The target is a GUN4 domain-containing protein from Okeania sp. SIO1H6.

Target sequence: MPINMNDIPLVSAKGVDYTKLRNLLAEGKWTEADFETYRVMVKVAGRESEGWLRDEDVDNFSCQDLGTIDKLWVEYSNSKFGFSVQKQIYQILGGTKEANQQVWIAFADKVGWRKGGKWLNWWEQGFHNRGPYAHGYFPSLTPGDERGGRTGLGVYYIFIPNSPITETCKL

Starting minibinder sequence: LEELKKMLKELKEIASVVLKKIKIVFKEVKKGSKEAEEIMKKLIKILPKLIELMLILQRMIEEAEEEEEKKQ

Backbone model:
Amino acid sequence: MPINMNDIPLVSAKGVDYTKLRNLLAEGKWTEADFETYRVMVKVAGRESEGWLRDEDVDNFSCQDLGTIDKLWVEYSNSKFGFSVQKQIYQILGGTKEANQQVWIAFADKVGWRKGGKWLNWWEQGFHNRGPYAHGYFPSLTPGDERGGRTGLGVYYIFIPNSPITETCKL
Amino acid sequence: LEELKKMLKELKEIASVVLKKIKIVFKEVKKGSKEAEEIMKKLIKILPKLIELMLILQRMIEEAEEEEEKKQ
Repeated sequence: MPINMNDIPLVSAKGVDYTKLRNLLAEGKWTEADFETYRVMVKVAGRESEGWLRDEDVDNFSCQDLGTIDKLWVEYSNSKFGFSVQKQIYQILGGTKEANQQVWIAFADKVGWRKGGKWLNWWEQGFHNRGPYAHGYFPSLTPGDERGGRTGLGVYYIFIPNSPITETCKL
Repeated sequence: LEELKKMLKELKEIASVVLKKIKIVFKEVKKGSKEAEEIMKKLIKILPKLIELMLILQRMIEEAEEEEEKKQ
């Protein structure tokens, strides 16, 4: 367990406890950390009763909480995972705030949410394969589908790279 | 060990059916259907529970595989 990683401040504007997420990441339990990321994001947004985030919840997400989540993923994965890593990949592929299905598919292929032209369910990648995972795979929260992943499920609806939140929070 | 793997496979199949239903219902939620929203509230909670069970089973399988390796 890296001692320097325990110095990451676990700050939340919403009183959310990130200790479990940090410990899972420190132990390299990526798939469990991915699920915990879903849980904390739903809690931060005040959507525990609904179980999914709406577009406005993502666009108005707490910057402090988003920053804590991303920093934990980035630091414990040595910059392999994180929303900010996914944003960089998305931008390199030509992604903008405007929806573009070709860019979305290229992104999904690049980060491993799609292989051989097939969208992978969360359990097809994370459990079956003990690694390796492509750069930017996590947080995945289960992949979207060809109909434009950011409009898939409430749980899998959270596609940070093309949300205004990345500019608002300077992610 | 083989029984745990069979259980995990069956759980993955159930999760796939649930996910397919979630996707169908979610399209109606995006169109503003209040009926679909009520269905989604119940349905969307099932998948996280299935995922938790899959994580538990995966951990048990890994532990069982380690025990078999030690015996060999």

All the structures and binding effects here are model predictions, and experiments might show something different.

## Step 1: Positions 47 and 54

Modelling L47F with M54I suggests poorer binding than the starting design, our current lead. In the binder's second helix, Leu47 rests against the target's Trp123 and Tyr156, and Met54 against Trp123 and Phe127. Phe47 keeps only Tyr156, while the shorter, branched Ile54 makes no lasting contact. Both positions let go of Trp123, which may explain the decline, and we keep neither replacement.

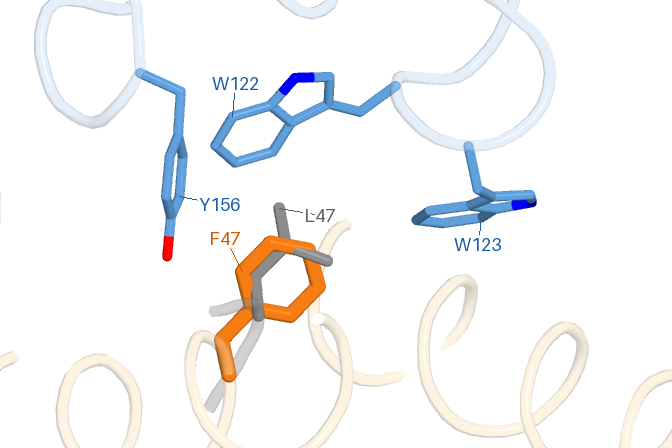
L47F beside the target's Trp122, Trp123 and Tyr156, with the old side chain gray, the new one orange and target residues blue. In every panel, a dashed line is a polar contact in that particular model; the text goes by what most predictions agree on, which may be fewer bonds.

## Step 2: Positions 30 and 62

Predicted binding by the K30E, E62Q variant resembles that of the current lead. Binder position 30, in the first helix, has no stable partner with either charge. Gln62 just grazes the target's His128 and Asn129, where Glu62 had no regular contact. Both seem peripheral, and the lead stays.

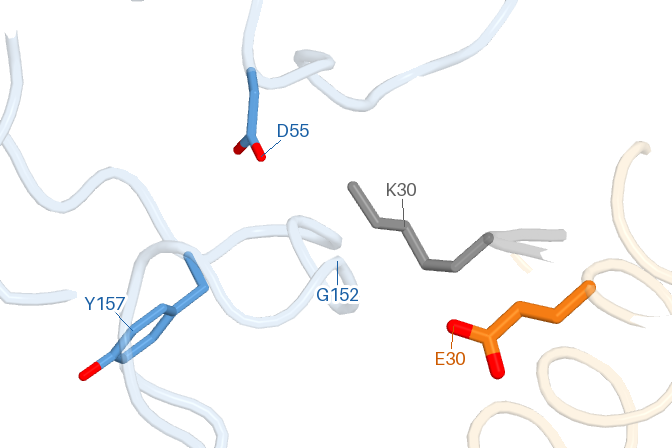
K30E with the target's Asp55, Gly152 and Tyr157.

## Step 3: Positions 15, 27 and 59

When A15G, K27T and R59E are introduced, the complex is predicted to be about as tight as before. The binder's Gly15 nearly loses alanine's contact with target Trp123, and position 27 stays out of contact. Arg59 had a salt bridge to the target's Glu32 but sat near the positive Lys29; Glu59 faces a like charge in Glu32 instead. New contacts from binder Met40 and Lys41 to target Trp52 may compensate. Nothing carries forward.

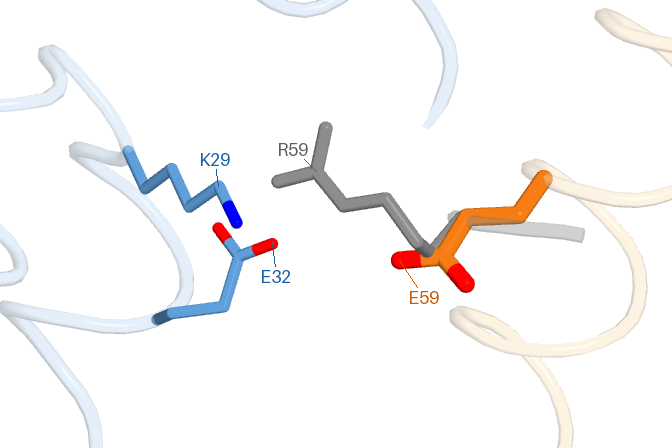
R59E near the target's Lys29 and Glu32.

## Step 4: Positions 45, 47 and 55

Together, K45N, L47K and L55R are expected to make the binder bind worse. In the lead, Lys45 hydrogen-bonds to the backbone of target Ser49, Leu47 meets Trp123 and Tyr156, and Leu55 nestles among Thr31, Glu32, Phe35, Trp122 and Phe127. The variant cannot be placed reliably, so we have no new contacts to read. Putting charges at both leucine sites may be costly, and we set it aside.

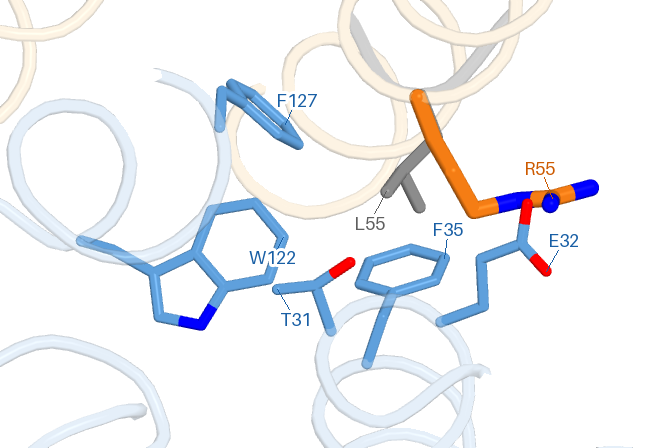
L55R, laid onto the earlier design's pose, with the target's Thr31, Glu32, Phe35, Trp122 and Phe127.

## Step 5: Positions 23 and 44

The way I read the prediction, K23F with I44D is a large loss for binding. The binder's Lys23 has no regular partner, but Ile44 lies against the target's Gly51, Trp52 and Val155. The variant's position is uncertain. I suspect the aspartate, since this nonpolar patch offers a carboxylate little in exchange for shedding water, but the pair cannot be separated. The lead holds.

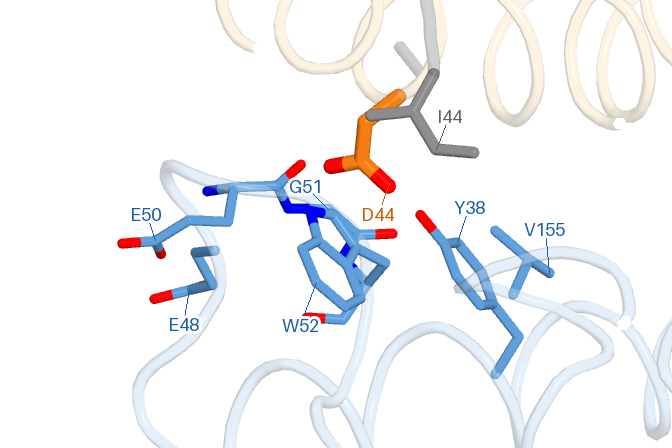
I44D, laid onto the earlier design's pose, near target residues including Glu50, Gly51, Trp52 and Val155.

## Step 6: Positions 54 and 55

Introduce M54K and L55D, and what you get is a steep decline in predicted binding. The binder's Met54 and Leu55 together cover the target's Phe35, Trp122, Trp123 and Phe127. No dependable arrangement emerges for the variant. Adjacent charges are probably poor substitutes on those rings, and Asp55 could also repel target Glu32. We discard both.

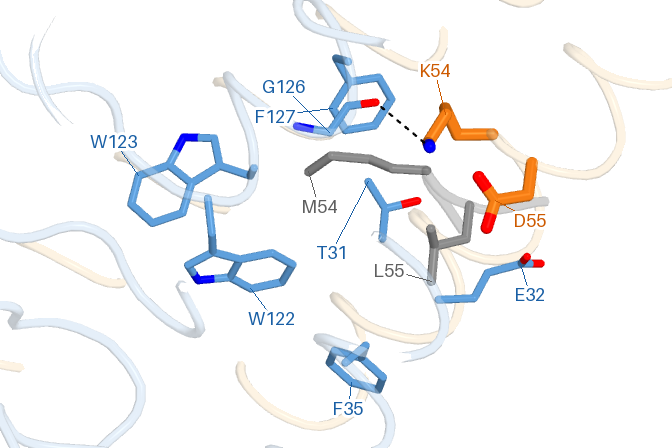
L55D and M54K with target residues including Glu32, Phe35, Trp122, Trp123 and Phe127.

## Step 7: Positions 58 and 62

Modelling Q58L with E62W suggests essentially unchanged binding. The binder's Leu58 settles against target Phe127, which Gln58 only brushed, and Trp62 reaches Asn129, where Glu62 had no lasting partner. This edge of the site evidently accepts hydrophobic side chains, but added contact need not bring a predicted gain. We keep the current lead.

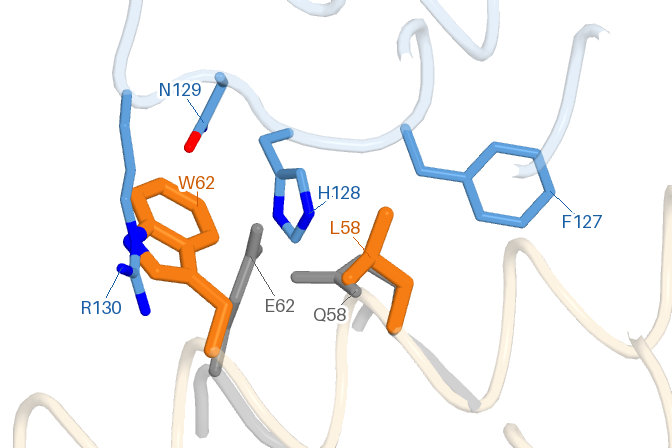
E62W and Q58L beside the target's Phe127, His128, Asn129 and Arg130.

## Step 8: Positions 22, 52 and 62

Computed binding by the I22F, E52R, E62F variant trails far behind the current lead. In the lead, Ile22 skims the target's Leu153, Glu52 lies against Phe35, and Glu62 is free. The variant has no trustworthy placement. Since position 62 just accepted tryptophan, I lean toward crowding at 22 or the charge reversal at 52 as the cause. All three are dropped.

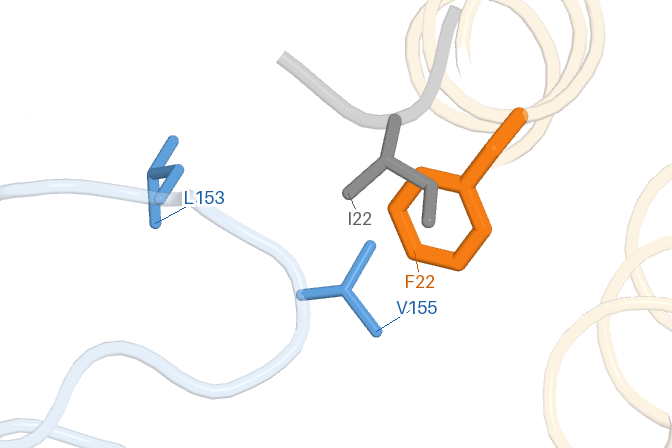
I22F near the target's Leu153 and Val155.

## Step 9: Positions 37 and 65

When E37M and E65H are introduced, the modelled complex is weaker. The binder's Met37 gains contact with target Trp52, whereas Glu37 only grazed Arg54; position 65 has no stable contact either way. The contacts don't really explain this result, though losing negative charge near Arg54 might contribute. The lead is unchanged.

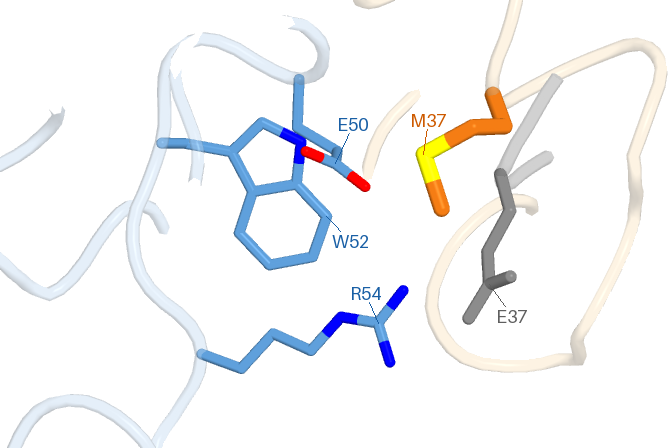
E37M with the target's Glu50, Trp52 and Arg54.

## Step 10: Positions 19 and 51

L19N with I51K is predicted to leave the binder binding about as well as before. Binder Leu19 sits against the target's Asn121, Trp123 and Tyr156; Asn19 loses Trp123 and hardly reaches the others. Lys51 retains isoleucine's contacts with target Phe35 and Trp122 and adds a hydrogen bond to the Thr31 backbone. Lysine's hydrocarbon stem can apparently serve the rings while its charged tip finds a polar partner. Neither replacement is adopted.

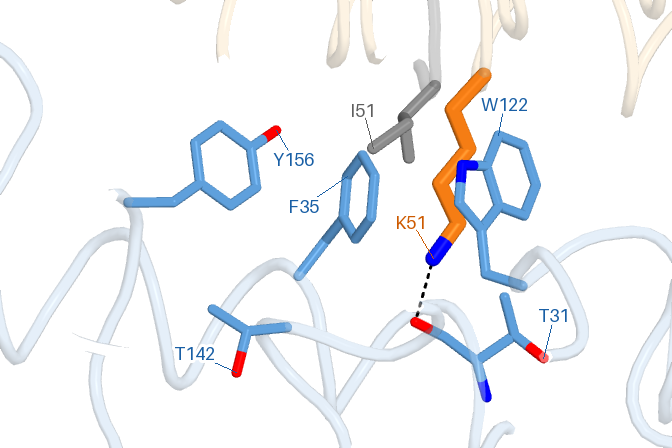
I51K among the target's Thr31, Phe35, Trp122, Thr142 and Tyr156.

## Step 11: Positions 26 and 55

As I read the model, F26Y with L55R is a non-event for binding. The binder's Tyr26 keeps phenylalanine's contacts with target Trp52 and Leu153, trading Gly154 for Val155. Arg55 gives up leucine's contacts with Thr31, Phe35 and Trp122, but keeps Phe127 and forms a salt bridge with Glu32, perhaps offsetting the loss. So L55R can be tolerated, which points toward its companions, or the combination, in step 4. The lead stays.

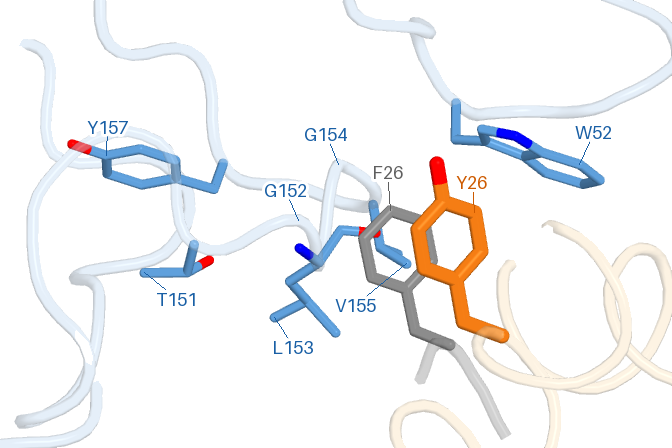
F26Y with target residues including Trp52, Leu153, Gly154 and Val155.

## Step 12: Positions 52, 59 and 65

Introduce E52D, R59L and E65Y, and you get a decline in expected binding. The binder's shorter Asp52 no longer reaches target Phe35, Leu59 forfeits the salt bridge to Glu32, and position 65 remains unengaged. That bridge also vanished in step 3 without a net cost, so its loss seems an incomplete explanation. We pass on this variant.

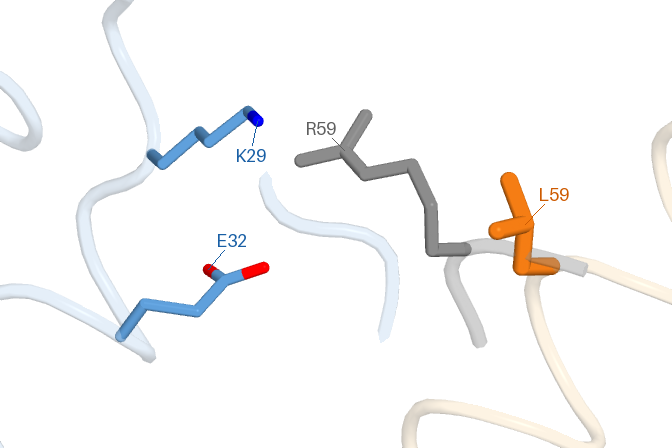
R59L near the target's Lys29 and Glu32.

## Step 13: Positions 15 and 44

Modelling A15W with I44D suggests much poorer binding. The binder's small Ala15 fits against target Trp123, where a tryptophan might be crowded, and Asp44 again removes isoleucine from the Trp52 and Val155 patch. The variant finds no convincing fit. Sharing I44D with step 5 strengthens the suspicion about aspartate without isolating it. Neither replacement is kept.

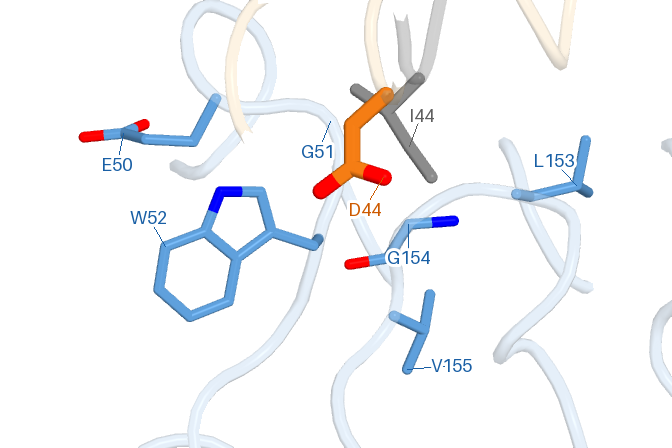
I44D with target residues including Glu50, Gly51, Trp52 and Val155.

## Step 14: Positions 44 and 54

Predicted binding by the I44E, M54F variant falls far short of the current lead. Again, the variant's contacts cannot be established. Binder Glu44 would bring a longer acid to the nonpolar patch, near the target's own Glu50, while rigid Phe54 may fit Trp123 and Phe127 less readily than flexible methionine. Either could matter, and both are dropped.

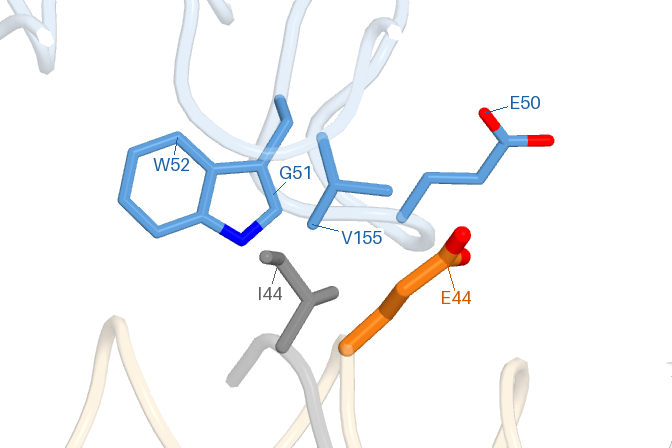
I44E beside the target's Glu50, Gly51, Trp52 and Val155.

## Step 15: Positions 37 and 51

When E37L and I51E are introduced, the complex is predicted to be much weaker. The binder loses Glu37 near target Arg54, and Ile51 against Phe35 and Trp122; where it would then sit is unclear. Lysine was tolerated at 51, but glutamate has a shorter hydrocarbon stem and cannot donate that backbone hydrogen bond. Removing Glu37 also accompanied the decline in step 9, so both are suspects. The lead holds.

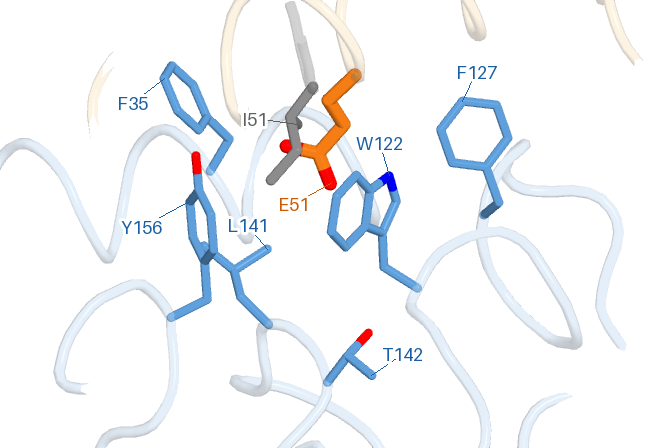
I51E among target residues including Phe35, Trp122, Phe127 and Tyr156.

## Step 16: Positions 45 and 48

K45Q with P48V is predicted to make the binder bind far better. Gln45 gives up lysine's hydrogen bond to the target's Ser49 backbone and has no regular partner. Val48 meets target Phe35 and Tyr38, just as Pro48 did. Proline lacks the amide hydrogen that a helix uses for bonding, so valine may steady the second helix while preserving a compact hydrophobic contact. That is an inference, since neither replacement is tested alone.

Elsewhere, binder Lys12 gains a backbone hydrogen bond with target Trp123, Met40 reaches Trp52 as Ile44 leaves it, and Lys41 meets Glu50. This variant becomes the current lead.

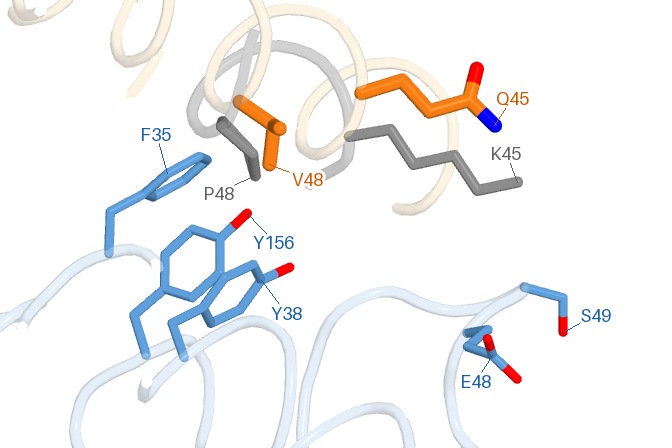
P48V and K45Q with target residues including Phe35, Tyr38 and Ser49.

## Step 17: Positions 26, 40 and 58

The way I see the prediction, adding F26Y, M40L and Q58M to the new lead is a gain for binding. Binder Tyr26 shifts from phenylalanine's contacts with target Leu153, Gly154 and Val155 to Gly152. Leu40 keeps methionine's contact with Trp52, and Ile44 returns to that ring.

In the lead, binder Gln58 touches target Phe127 and hydrogen-bonds to His128. Met58 gives up that bond but spans Thr31, Glu32, Phe127, His128 and Asn129. This wider reach is a plausible contributor, though the credit belongs to the set. All three carry forward into the current lead.

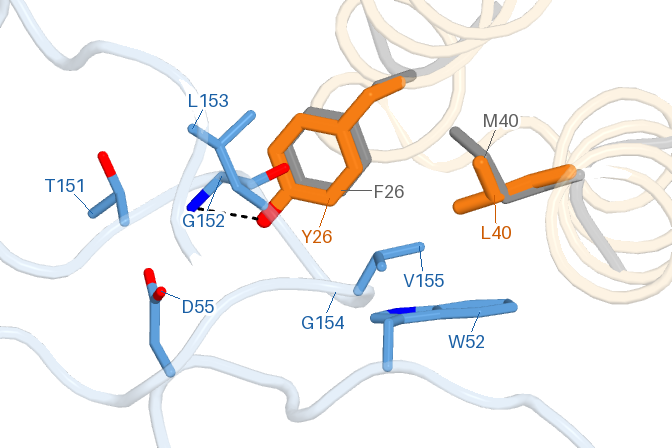
F26Y and M40L with target residues including Trp52, Gly152, Leu153, Gly154 and Val155.

## Step 18: Positions 26 and 55

Introduce Y26L and L55F, and what you get is a decline in modelled binding. Binder Leu26 loses tyrosine's contact with target Gly152. Phe55 keeps leucine's contacts with Phe35, Trp122 and Phe127 and adds Thr31 and Glu32. Meanwhile, binder Met58 loses Thr31, Leu8 loses Phe127, and Lys12 loses a hydrogen bond to the Trp123 backbone. The larger ring may nudge the binder out of place, or the missing tyrosine may matter. We keep neither.

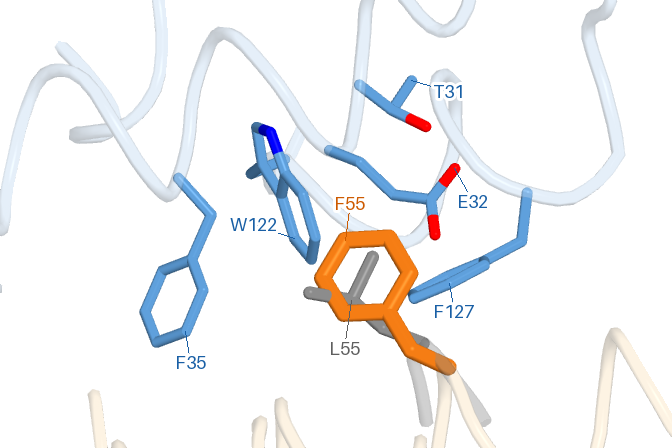
L55F among the target's Thr31, Glu32, Phe35, Trp122 and Phe127.

## What this target wants

The best design overall comes from step 17. It carries F26Y, M40L, K45Q, P48V and Q58M, and is predicted to bind far better than the start.

Final sequence: LEELKKMLKELKEIASVVLKKIKIVYKEVKKGSKEAEEILKKLIQILVKLIELMLILMRMIEEAEEEEEKKQ

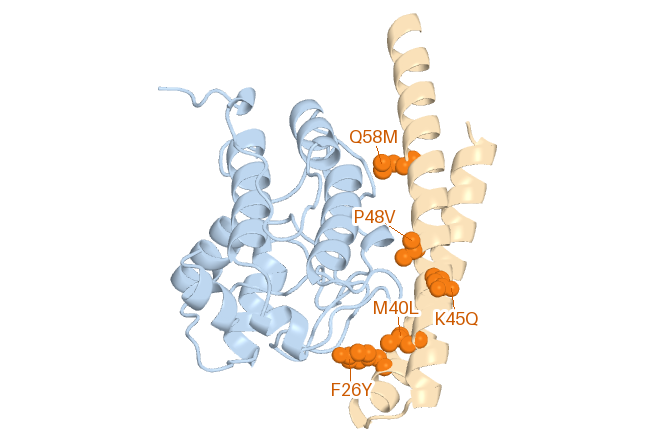
The final complex, with the target pale blue, the binder pale orange and side chains that differ from the start as orange spheres.

The predictions favor a binder that covers the target's aromatic residues with moderately sized hydrophobic side chains. The second helix carries most of this interface: Leu40 and Ile44 at the target's Trp52, Val48 at Phe35 and Tyr38, Ile51 and Leu55 at Phe35 and Trp122, and Leu47 and Met54 at Trp123. Flexible Met58 extends the coverage across Phe127 and its neighbors.

From the first helix, the favored design surrounds target Trp123 with Lys12, small Ala15, hydrogen-bonding Ser16 and Leu19, and keeps an aromatic residue at 26. At the edges, binder Glu37 pairs with target Arg54, and binder Arg59 with target Glu32.

The predictions argue against acids at binder positions 44, 51 and 55, against replacing Met54 or Glu37 as tried here, and against keeping proline at 48. Long, positive side chains can be tolerated at 51 and 55, where their tips find polar partners, but bring no evident gain. Every step combines replacements, so these preferences are inferred from combinations, and actual binding remains unknown.